The target was an HTH lysR-type domain-containing protein from Burkholderiales.

Target sequence: MADTAKSKPAATKKSAQKSAKPRPEVRFRMRIRSADAVALGPGKVALLEAVREYGSISAAARSLDMSYRRAWLLIDELNRSLKSPATHSEQGGQSGGGCTLTPVGETIIRLYRDVEEEAQRSCAKQIAELTRLIRS

Starting binder: DETEEEIALYQEFNKNADFRDAIQRFAEVHAQIKDNEERRAAARELAASFSPTMRKLFLKLVADYMELHQ

Modelled complex:
Amino acid sequence: MADTAKSKPAATKKSAQKSAKPRPEVRFRMRIRSADAVALGPGKVALLEAVREYGSISAAARSLDMSYRRAWLLIDELNRSLKSPATHSEQGGQSGGGCTLTPVGETIIRLYRDVEEEAQRSCAKQIAELTRLIRS
Amino acid sequence: DETEEEIALYQEFNKNADFRDAIQRFAEVHAQIKDNEERRAAARELAASFSPTMRKLFLKLVADYMELHQ
């Protein structure tokens, strides 16, 4: 059965510009500081997720368009800020820089993302009020 | 951007205790000394006994560390 949806002619377009209401994008960037240093933040957590996905610091760095040195430094700094390390290098001489997450590393990702999700959910009203203040 | 050869060298040097110790000590230097010229001088001292290749790669890593923490 063919629909008879006939296109209607466009009426005069004299509407005010107020008809467009784009929604601002909201991103949480929680940082946990210890001794004047950022122990956990969005960069280090994203890097841990990439290490989990790709199995090496080199591959994780490439996935994030990050240099190997920067990725290595972020992982090293993260591990030094923790009571137990978040990553483990493969024993007995890595071929190609193998790297996996420890249970601590898995816990960090889970908890960090849970906090973001809960904040988005529990503060949705306040977030909406803030975004309504942003010039369109 | 690092070459494949540089990445392989960093992976090897990451197993070297002197290299790792120097990185740790530079992080302490960076926290205690705020002047960048003094930081760079300390980095050169930490690497004074390194082979030329290991020293060069260590100092590149230190430069990135300082940029990351600006």

All structures and effects on binding described here were computed predictions, and none was measured.

## Trial 1: position 14

The first swap put phenylalanine in place of Asn14, a first-helix binder residue that hydrogen-bonded to the target's Tyr68 and Trp72. The modelled interface improved, and this became the working design. Phe14 packed against both rings, suggesting that this aromatic patch gained more from a nonpolar partner than from the hydrogen bonds.

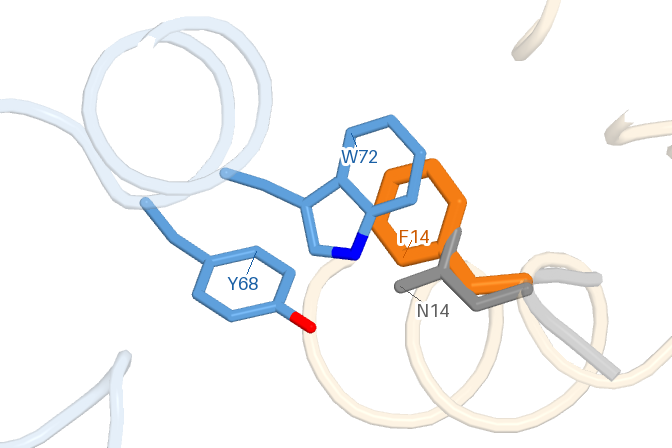
Phenylalanine (orange) in place of Asn14 (gray), with the target's Tyr68 and Trp72 (blue). These views use one predicted model apiece and draw its polar contacts as dashes; the description keeps to bonds found in a majority of the models.

## Trial 2: positions 11, 15 and 68

The binder took glutamate in place of Gln11, glutamine in place of Lys15 and methionine in place of Leu68. On the target, Gln11 had touched Tyr68 and Gly96, Lys15 had grazed Gln91, and Leu68 had met Leu74 and made a backbone hydrogen bond to Thr4.

The predicted effect was positive, and all three swaps were kept. Glu11 retained only Gly96 and Gln15 stayed peripheral, while Met68 spread across the target's Arg70, Leu73 and Leu74. Its flexible, nonpolar chain may have suited that surface, though its contribution was not isolated.

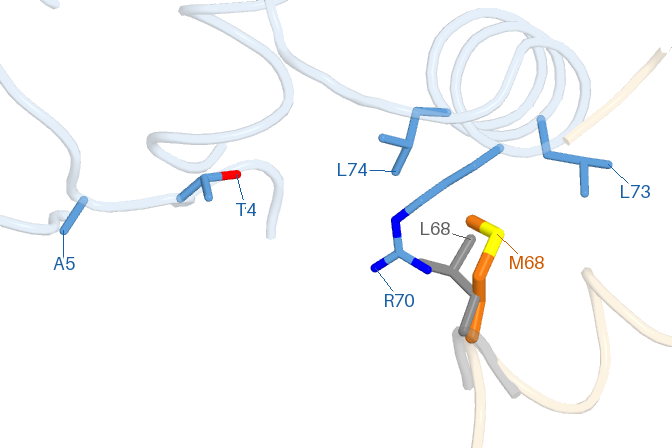
Methionine in place of Leu68, with target residues Arg70, Leu73 and Leu74.

## Trial 3: positions 2, 7, 10 and 15

This trial combined lysine in place of Glu2, tryptophan in place of Ile7, arginine in place of Tyr10 and serine in place of Gln15. Glu2 had formed a salt bridge with the target's Arg69 and hydrogen-bonded to the backbone there and at Tyr68. Ile7 and Tyr10 had also leaned on Tyr68; Gln15 was marginal.

The variant ranked far worse and had no reliable docked position. Bringing positive charges toward the target's Arg69 was one plausible cause.

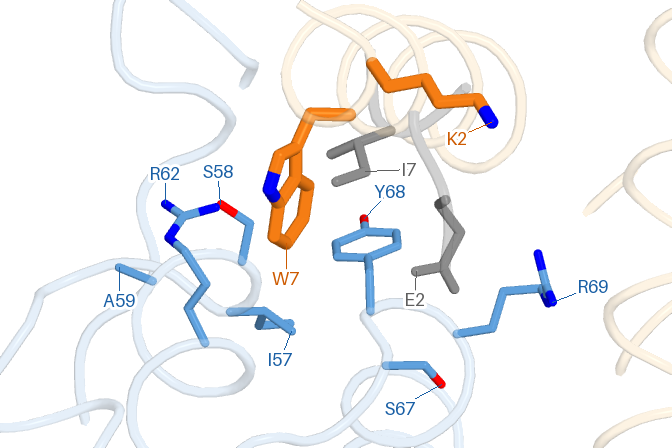
Lysine in place of Glu2 and tryptophan in place of Ile7, overlaid on the earlier pose near the target's Tyr68 and Arg69.

## Trial 4: positions 1, 27, 32 and 64

The swaps were histidine in place of Asp1, lysine in place of Ala27, arginine in place of Gln32 and threonine in place of Asp64. Asp1 had brushed the target's Ser67 and Asp64 had paired with its Arg69; the others had no lasting contact.

This design ranked better and became the working design. Thr64 hydrogen-bonded to the target's Arg69 and packed against Arg70 and Leu73, perhaps a better match for this partly nonpolar surface. His1 rested on the target's Met66 and Ser67, Lys27 and the unchanged Gln24 engaged its Asp76, and Arg32 stayed clear. No single swap could be credited.

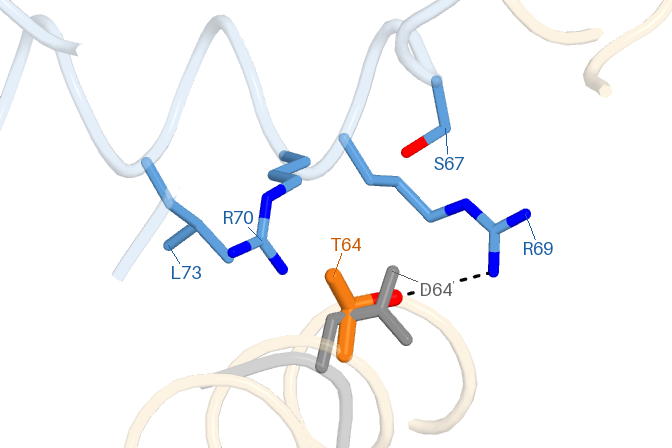
Threonine in place of Asp64, with target residues Arg69, Arg70 and Leu73.

## Trial 5: position 14

Tyrosine went in place of Phe14, which lay against the target's Tyr68 and Trp72. The ranking held about level, so phenylalanine stayed. Tyr14 kept both contacts, and its hydroxyl apparently added little.

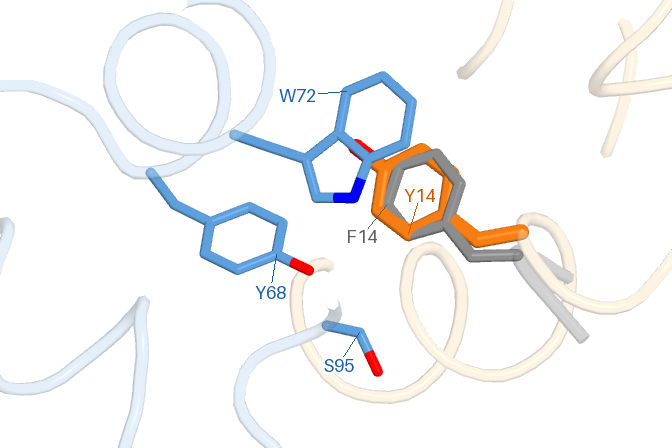
Tyrosine in place of Phe14, beside the target's Tyr68 and Trp72.

## Trial 6: positions 2, 23 and 65

The binder received phenylalanine in place of Glu2, proline in place of Ile23 and phenylalanine in place of Tyr65. These had contacted the target's Ser67 to Arg69, Trp72 and Leu73, respectively.

The modelled interface deteriorated. Phe2 found new packing around the target's Arg62 but gave up Arg69, Pro23 lost Trp72, and Phe65 kept Leu73. The missing Glu2 salt bridge or a proline straining the second helix could have been responsible.

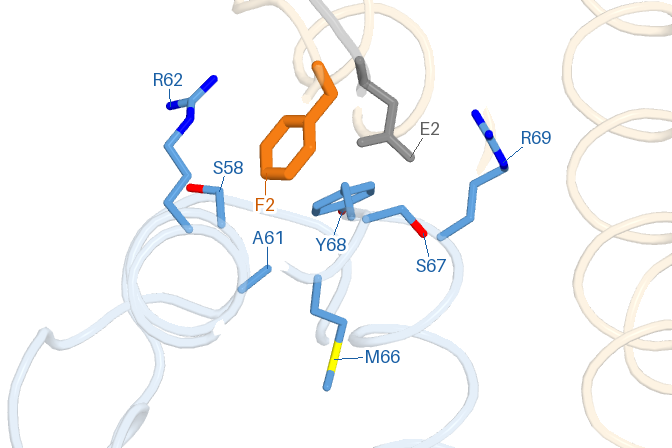
Phenylalanine in place of Glu2, with target residues Ser58, Arg62, Tyr68 and Arg69.

## Trial 7: positions 7, 10, 11 and 14

The first helix took valine in place of both Ile7 and Tyr10, glutamine in place of Glu11 and tyrosine in place of Phe14. Glu11 had touched the target's Gly96, and the others had surrounded its Tyr68.

The predicted effect was strongly negative. Val7 no longer reached the target's Ser58, Val10 lost Arg69, and Tyr14 lost Tyr68, which Gln11 now touched. Since Tyr14 alone had been neutral, suspicion fell on the valines, which are short and poor helix formers.

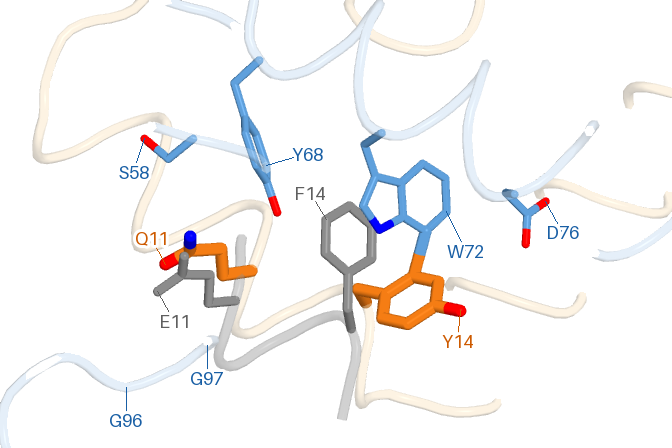
Glutamine in place of Glu11 and tyrosine in place of Phe14, near the target's Tyr68, Trp72 and Gly96.

## Trial 8: positions 2, 7, 10 and 61

Here the swaps were glutamine in place of Glu2, lysine in place of Ile7, valine in place of Tyr10 and alanine in place of Leu61. The first three had gathered around the target's Tyr68, and Leu61 had covered its Arg69 and Leu73.

The design ranked much worse, and its placement on the target was uncertain. Removing an acid and so much nonpolar surface together probably left too little to hold the site.

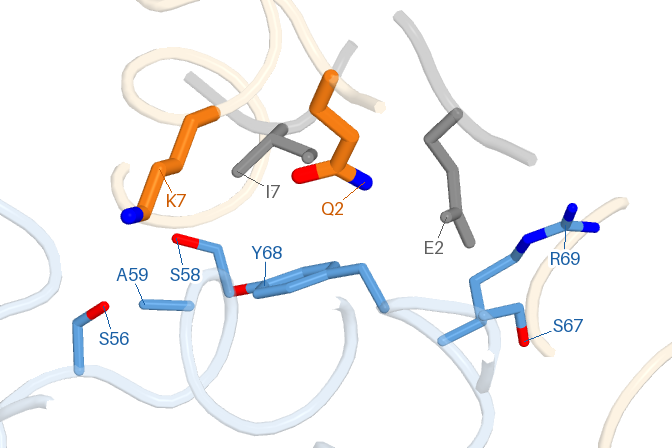
Glutamine in place of Glu2 and lysine in place of Ile7, superimposed on the earlier pose by the target's Ser58, Tyr68 and Arg69.

## Trial 9: positions 1, 23 and 61

Serine went in place of His1, tryptophan in place of Ile23 and tyrosine in place of Leu61. On the target, His1 had touched Met66 and Ser67, Ile23 had met Trp72, and Leu61 had met Arg69 and Leu73.

The modelled interface deteriorated sharply. Ser1 made only glancing contact, Trp23 shifted to the target's Leu73, and Tyr61 added Trp72. The binder's Phe14 lost the target's Tyr68, and Gln24 lost Asp76 and Arg80, suggesting that the larger rings pushed neighbouring contacts apart.

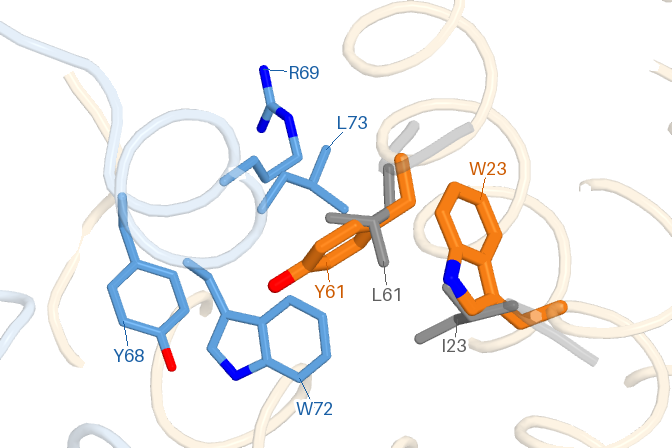
Tyrosine in place of Leu61 and tryptophan in place of Ile23, with the target's Arg69, Trp72 and Leu73.

## Trial 10: positions 7, 14, 64 and 69

The binder took tyrosine in place of Ile7, isoleucine in place of Phe14, glutamate in place of Thr64 and arginine in place of His69. Ile7 and Phe14 had flanked the target's Tyr68, while Thr64 and His69 had hydrogen-bonded to its Arg69 and Glu77, respectively.

The predicted effect was negative. Yet Glu64 formed a salt bridge with the target's Arg70, the new arginine formed one with Glu77, Tyr7 reached Arg62, and Ile14 kept its partners. Losing the ring at 14 or the Thr64 hydrogen bond may have mattered, but the contacts offered no clear explanation.

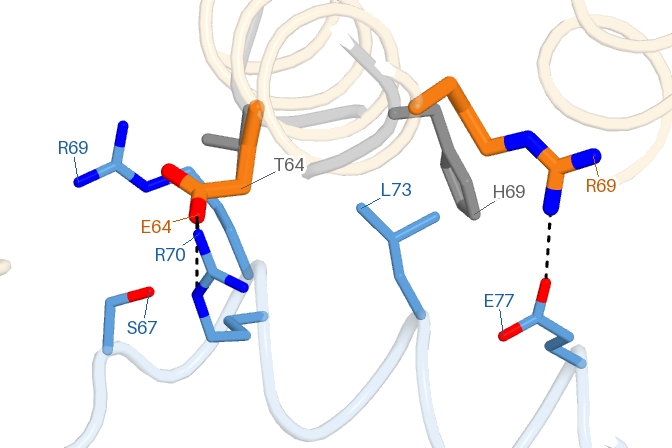
Glutamate in place of Thr64 and arginine in place of His69, with target residues Arg69, Arg70 and Glu77.

## Trial 11: positions 15, 16, 17 and 33

This trial used lysine in place of Gln15, aspartate in place of Asn16, proline in place of Ala17 and valine in place of Ile33, none of which had steadily touched the target. The predicted effect was neutral, and the swaps were dropped. Only Lys15 made contact, through a hydrogen bond to the target's Gln91 that seemed to count for little.

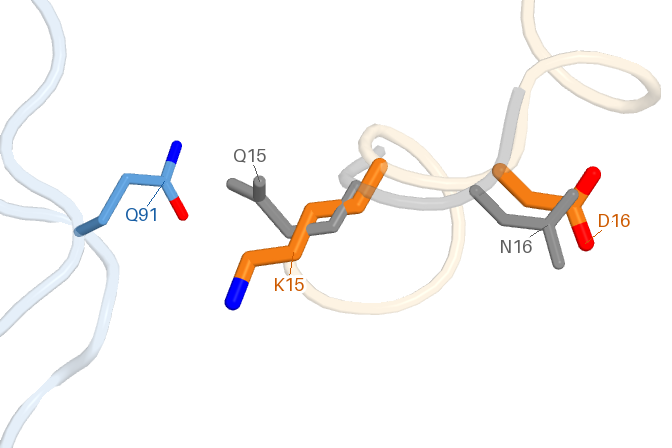
Lysine in place of Gln15 and aspartate in place of Asn16, with the target's Gln91.

## Trial 12: position 27

Glutamate went in place of Lys27, which paired with the target's Asp76 but sat near its Arg80. The ranking scarcely moved, and lysine was retained. Glu27 paired with Arg80 and sat near Asp76, while the binder's Gln24 lost both. Either charge thus met one attraction and one repulsion, which may have cancelled.

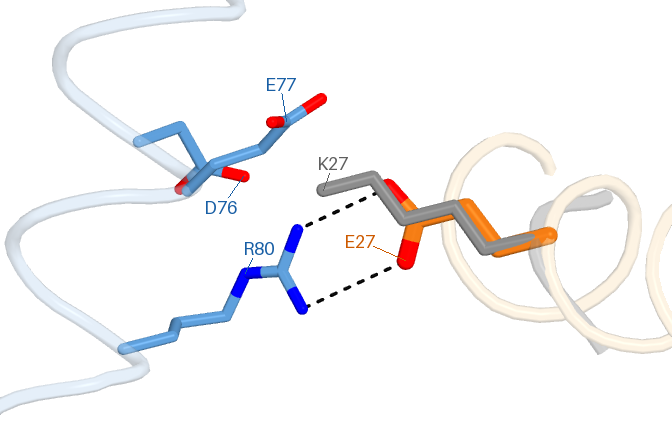
Glutamate in place of Lys27, beside the target's Asp76 and Arg80.

## Trial 13: positions 1, 4, 21 and 25

The swaps were serine in place of His1, proline in place of Glu4, serine in place of Asp21 and lysine in place of Arg25. His1 had lain on the target's Met66 and Ser67, and Glu4 had formed a salt bridge with its Arg62; the others had no stable partners.

The modelled interface was essentially unchanged, and nothing was adopted. Ser1 skimmed the target and the rest stayed clear, so the lost contacts appeared dispensable.

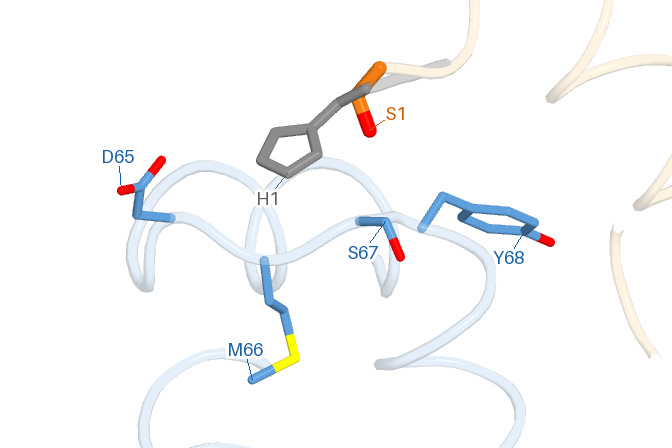
Serine in place of His1, near the target's Met66, Ser67 and Tyr68.

## Trial 14: position 11

Aspartate went in place of Glu11, which rested on the target's Gly96. The variant ranked about the same and was set aside. Asp11 added a hydrogen bond to the target's Tyr68, but the binder's Ile7 lost Ser58, possibly an even trade.

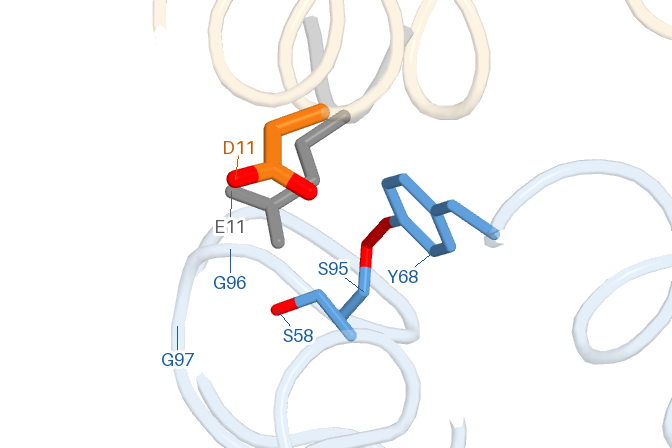
Aspartate in place of Glu11, with the target's Ser58, Tyr68 and Gly96.

## Trial 15: position 68

The binder took tryptophan in place of Met68, which spanned the target's Arg70, Leu73 and Leu74. The design ranked worse. Trp68 kept the leucines but exchanged Arg70 for Glu77, suggesting that the rigid ring followed this surface less well than methionine.

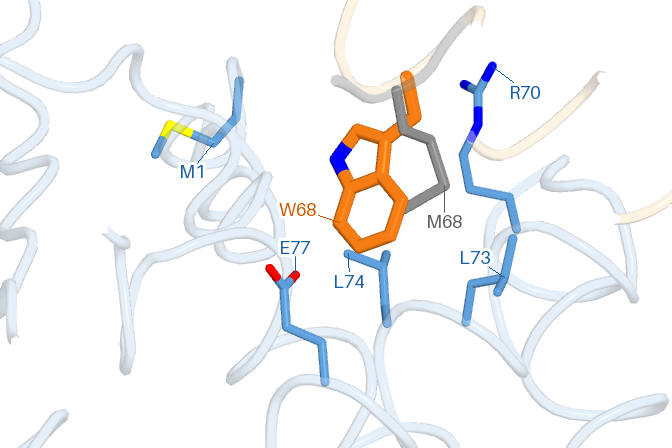
Tryptophan in place of Met68, with target residues Arg70, Leu73, Leu74 and Glu77.

## Trial 16: positions 1, 4 and 15

Serine went in place of His1, proline in place of Glu4 and alanine in place of Gln15. His1 had touched the target's Met66 and Ser67, Glu4 its Arg62, and Gln15 nothing consistently.

The predicted effect was negligible, leaving the working design as it was. Only Ala15 brushed the target, at Gln91, again implying that these positions carried little weight.

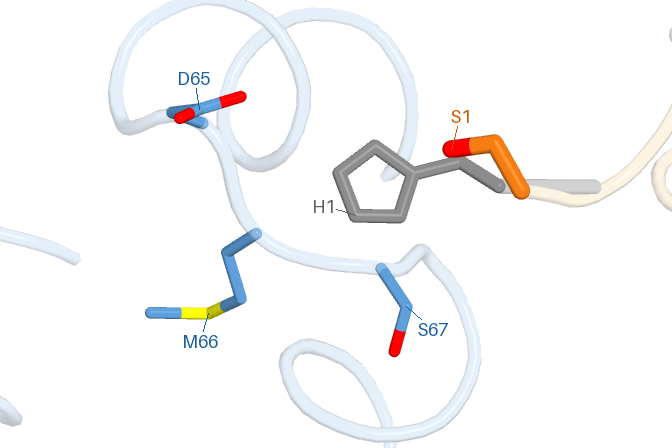
Serine in place of His1, near the target's Asp65, Met66 and Ser67.

## Trial 17: positions 10, 11 and 24

This variant had leucine in place of Tyr10, tyrosine in place of Glu11 and histidine in place of Gln24. On the target, these had contacted Tyr68 and Arg69, Gly96, and Asp76 and Arg80, respectively.

The ranking stayed similar, and the swaps were not kept. Tyr11 lay along the target's Gly96 and Gly97, and His24 hydrogen-bonded to Arg80. Leu10 preserved both of tyrosine's contacts, so reach may have mattered more there than aromaticity.

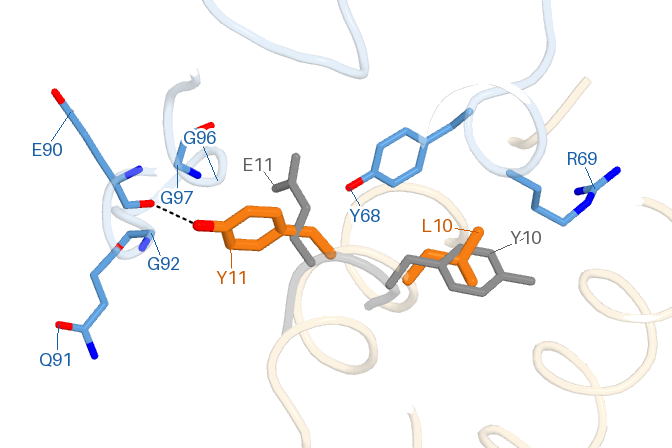
Tyrosine in place of Glu11 and leucine in place of Tyr10, with the target's Tyr68, Arg69, Gly96 and Gly97.

## Trial 18: positions 2, 11 and 60

The binder received arginine in place of Glu2, proline in place of Glu11 and glutamate in place of Lys60. Glu2 and Lys60 had both met the target's Arg69, one with opposite charge and one with like charge, and Glu11 had touched its Gly96.

The modelled interface deteriorated greatly. Glu60 gained a salt bridge to the target's Arg69, but Arg2 lost steady contact, His1 came away, and Pro11 shifted to the target's Ser95. Charge reversal at 2 and a mid-helix proline were both plausible causes.

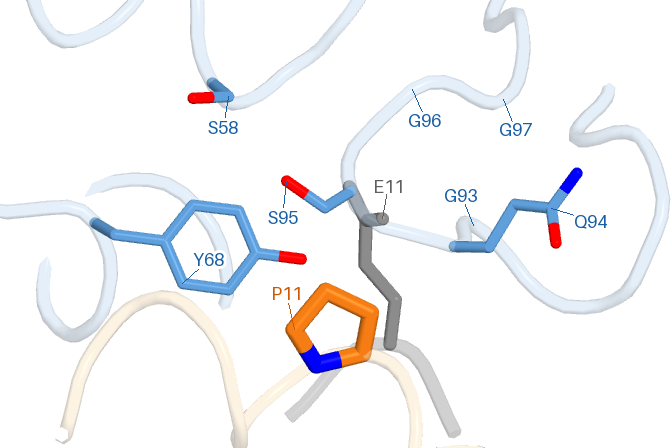
Proline in place of Glu11, with the target's Tyr68, Ser95 and Gly96.

## What the predictions favored

The best design was that of trial 4, carrying the swaps from trials 1, 2 and 4. It ranked far better than the start, with a confidently predicted interface.

Final binder: HETEEEIALYEEFFQNADFRDAIQRFKEVHARIKDNEERRAAARELAASFSPTMRKLFLKLVATYMEMHQ

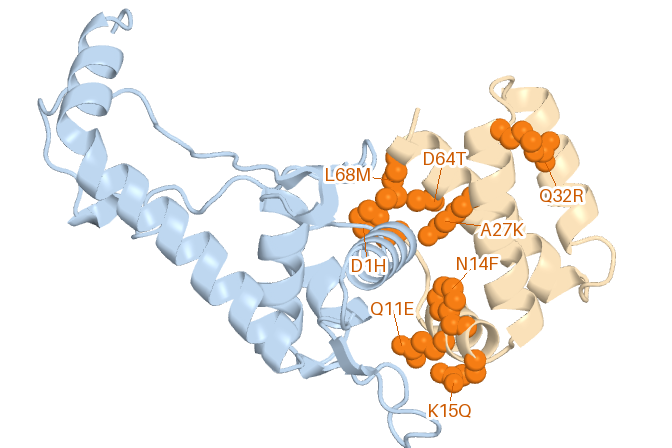
The final complex, with the target pale blue, the binder pale orange and side chains that differ from the start as orange spheres.

The predictions favored nonpolar packing along the target helix from Tyr68 to Leu74. On the binder, that meant phenylalanine or tyrosine at 14, tyrosine or leucine at 10, and flexible methionine rather than tryptophan at 68. Thr64 suited the target's Arg69 and Leu73, although it was never tested alone.

The models also favored retaining the binder's acidic Glu2 against the target's Arg69, and medium-sized aliphatic side chains at 7, 23 and 61. Every variant replacing one of these ranked worse, though always alongside other swaps. Binder positions 1, 4, 15 and 27 were tolerant, as was 11 for aspartate or tyrosine.

Features to avoid, judging mostly from combined swaps, were positive charge at 2, valine at 7 and 10, bulky rings at 23 and 61, and proline at 11 or 23. New salt bridges alone were no guarantee of better predicted binding.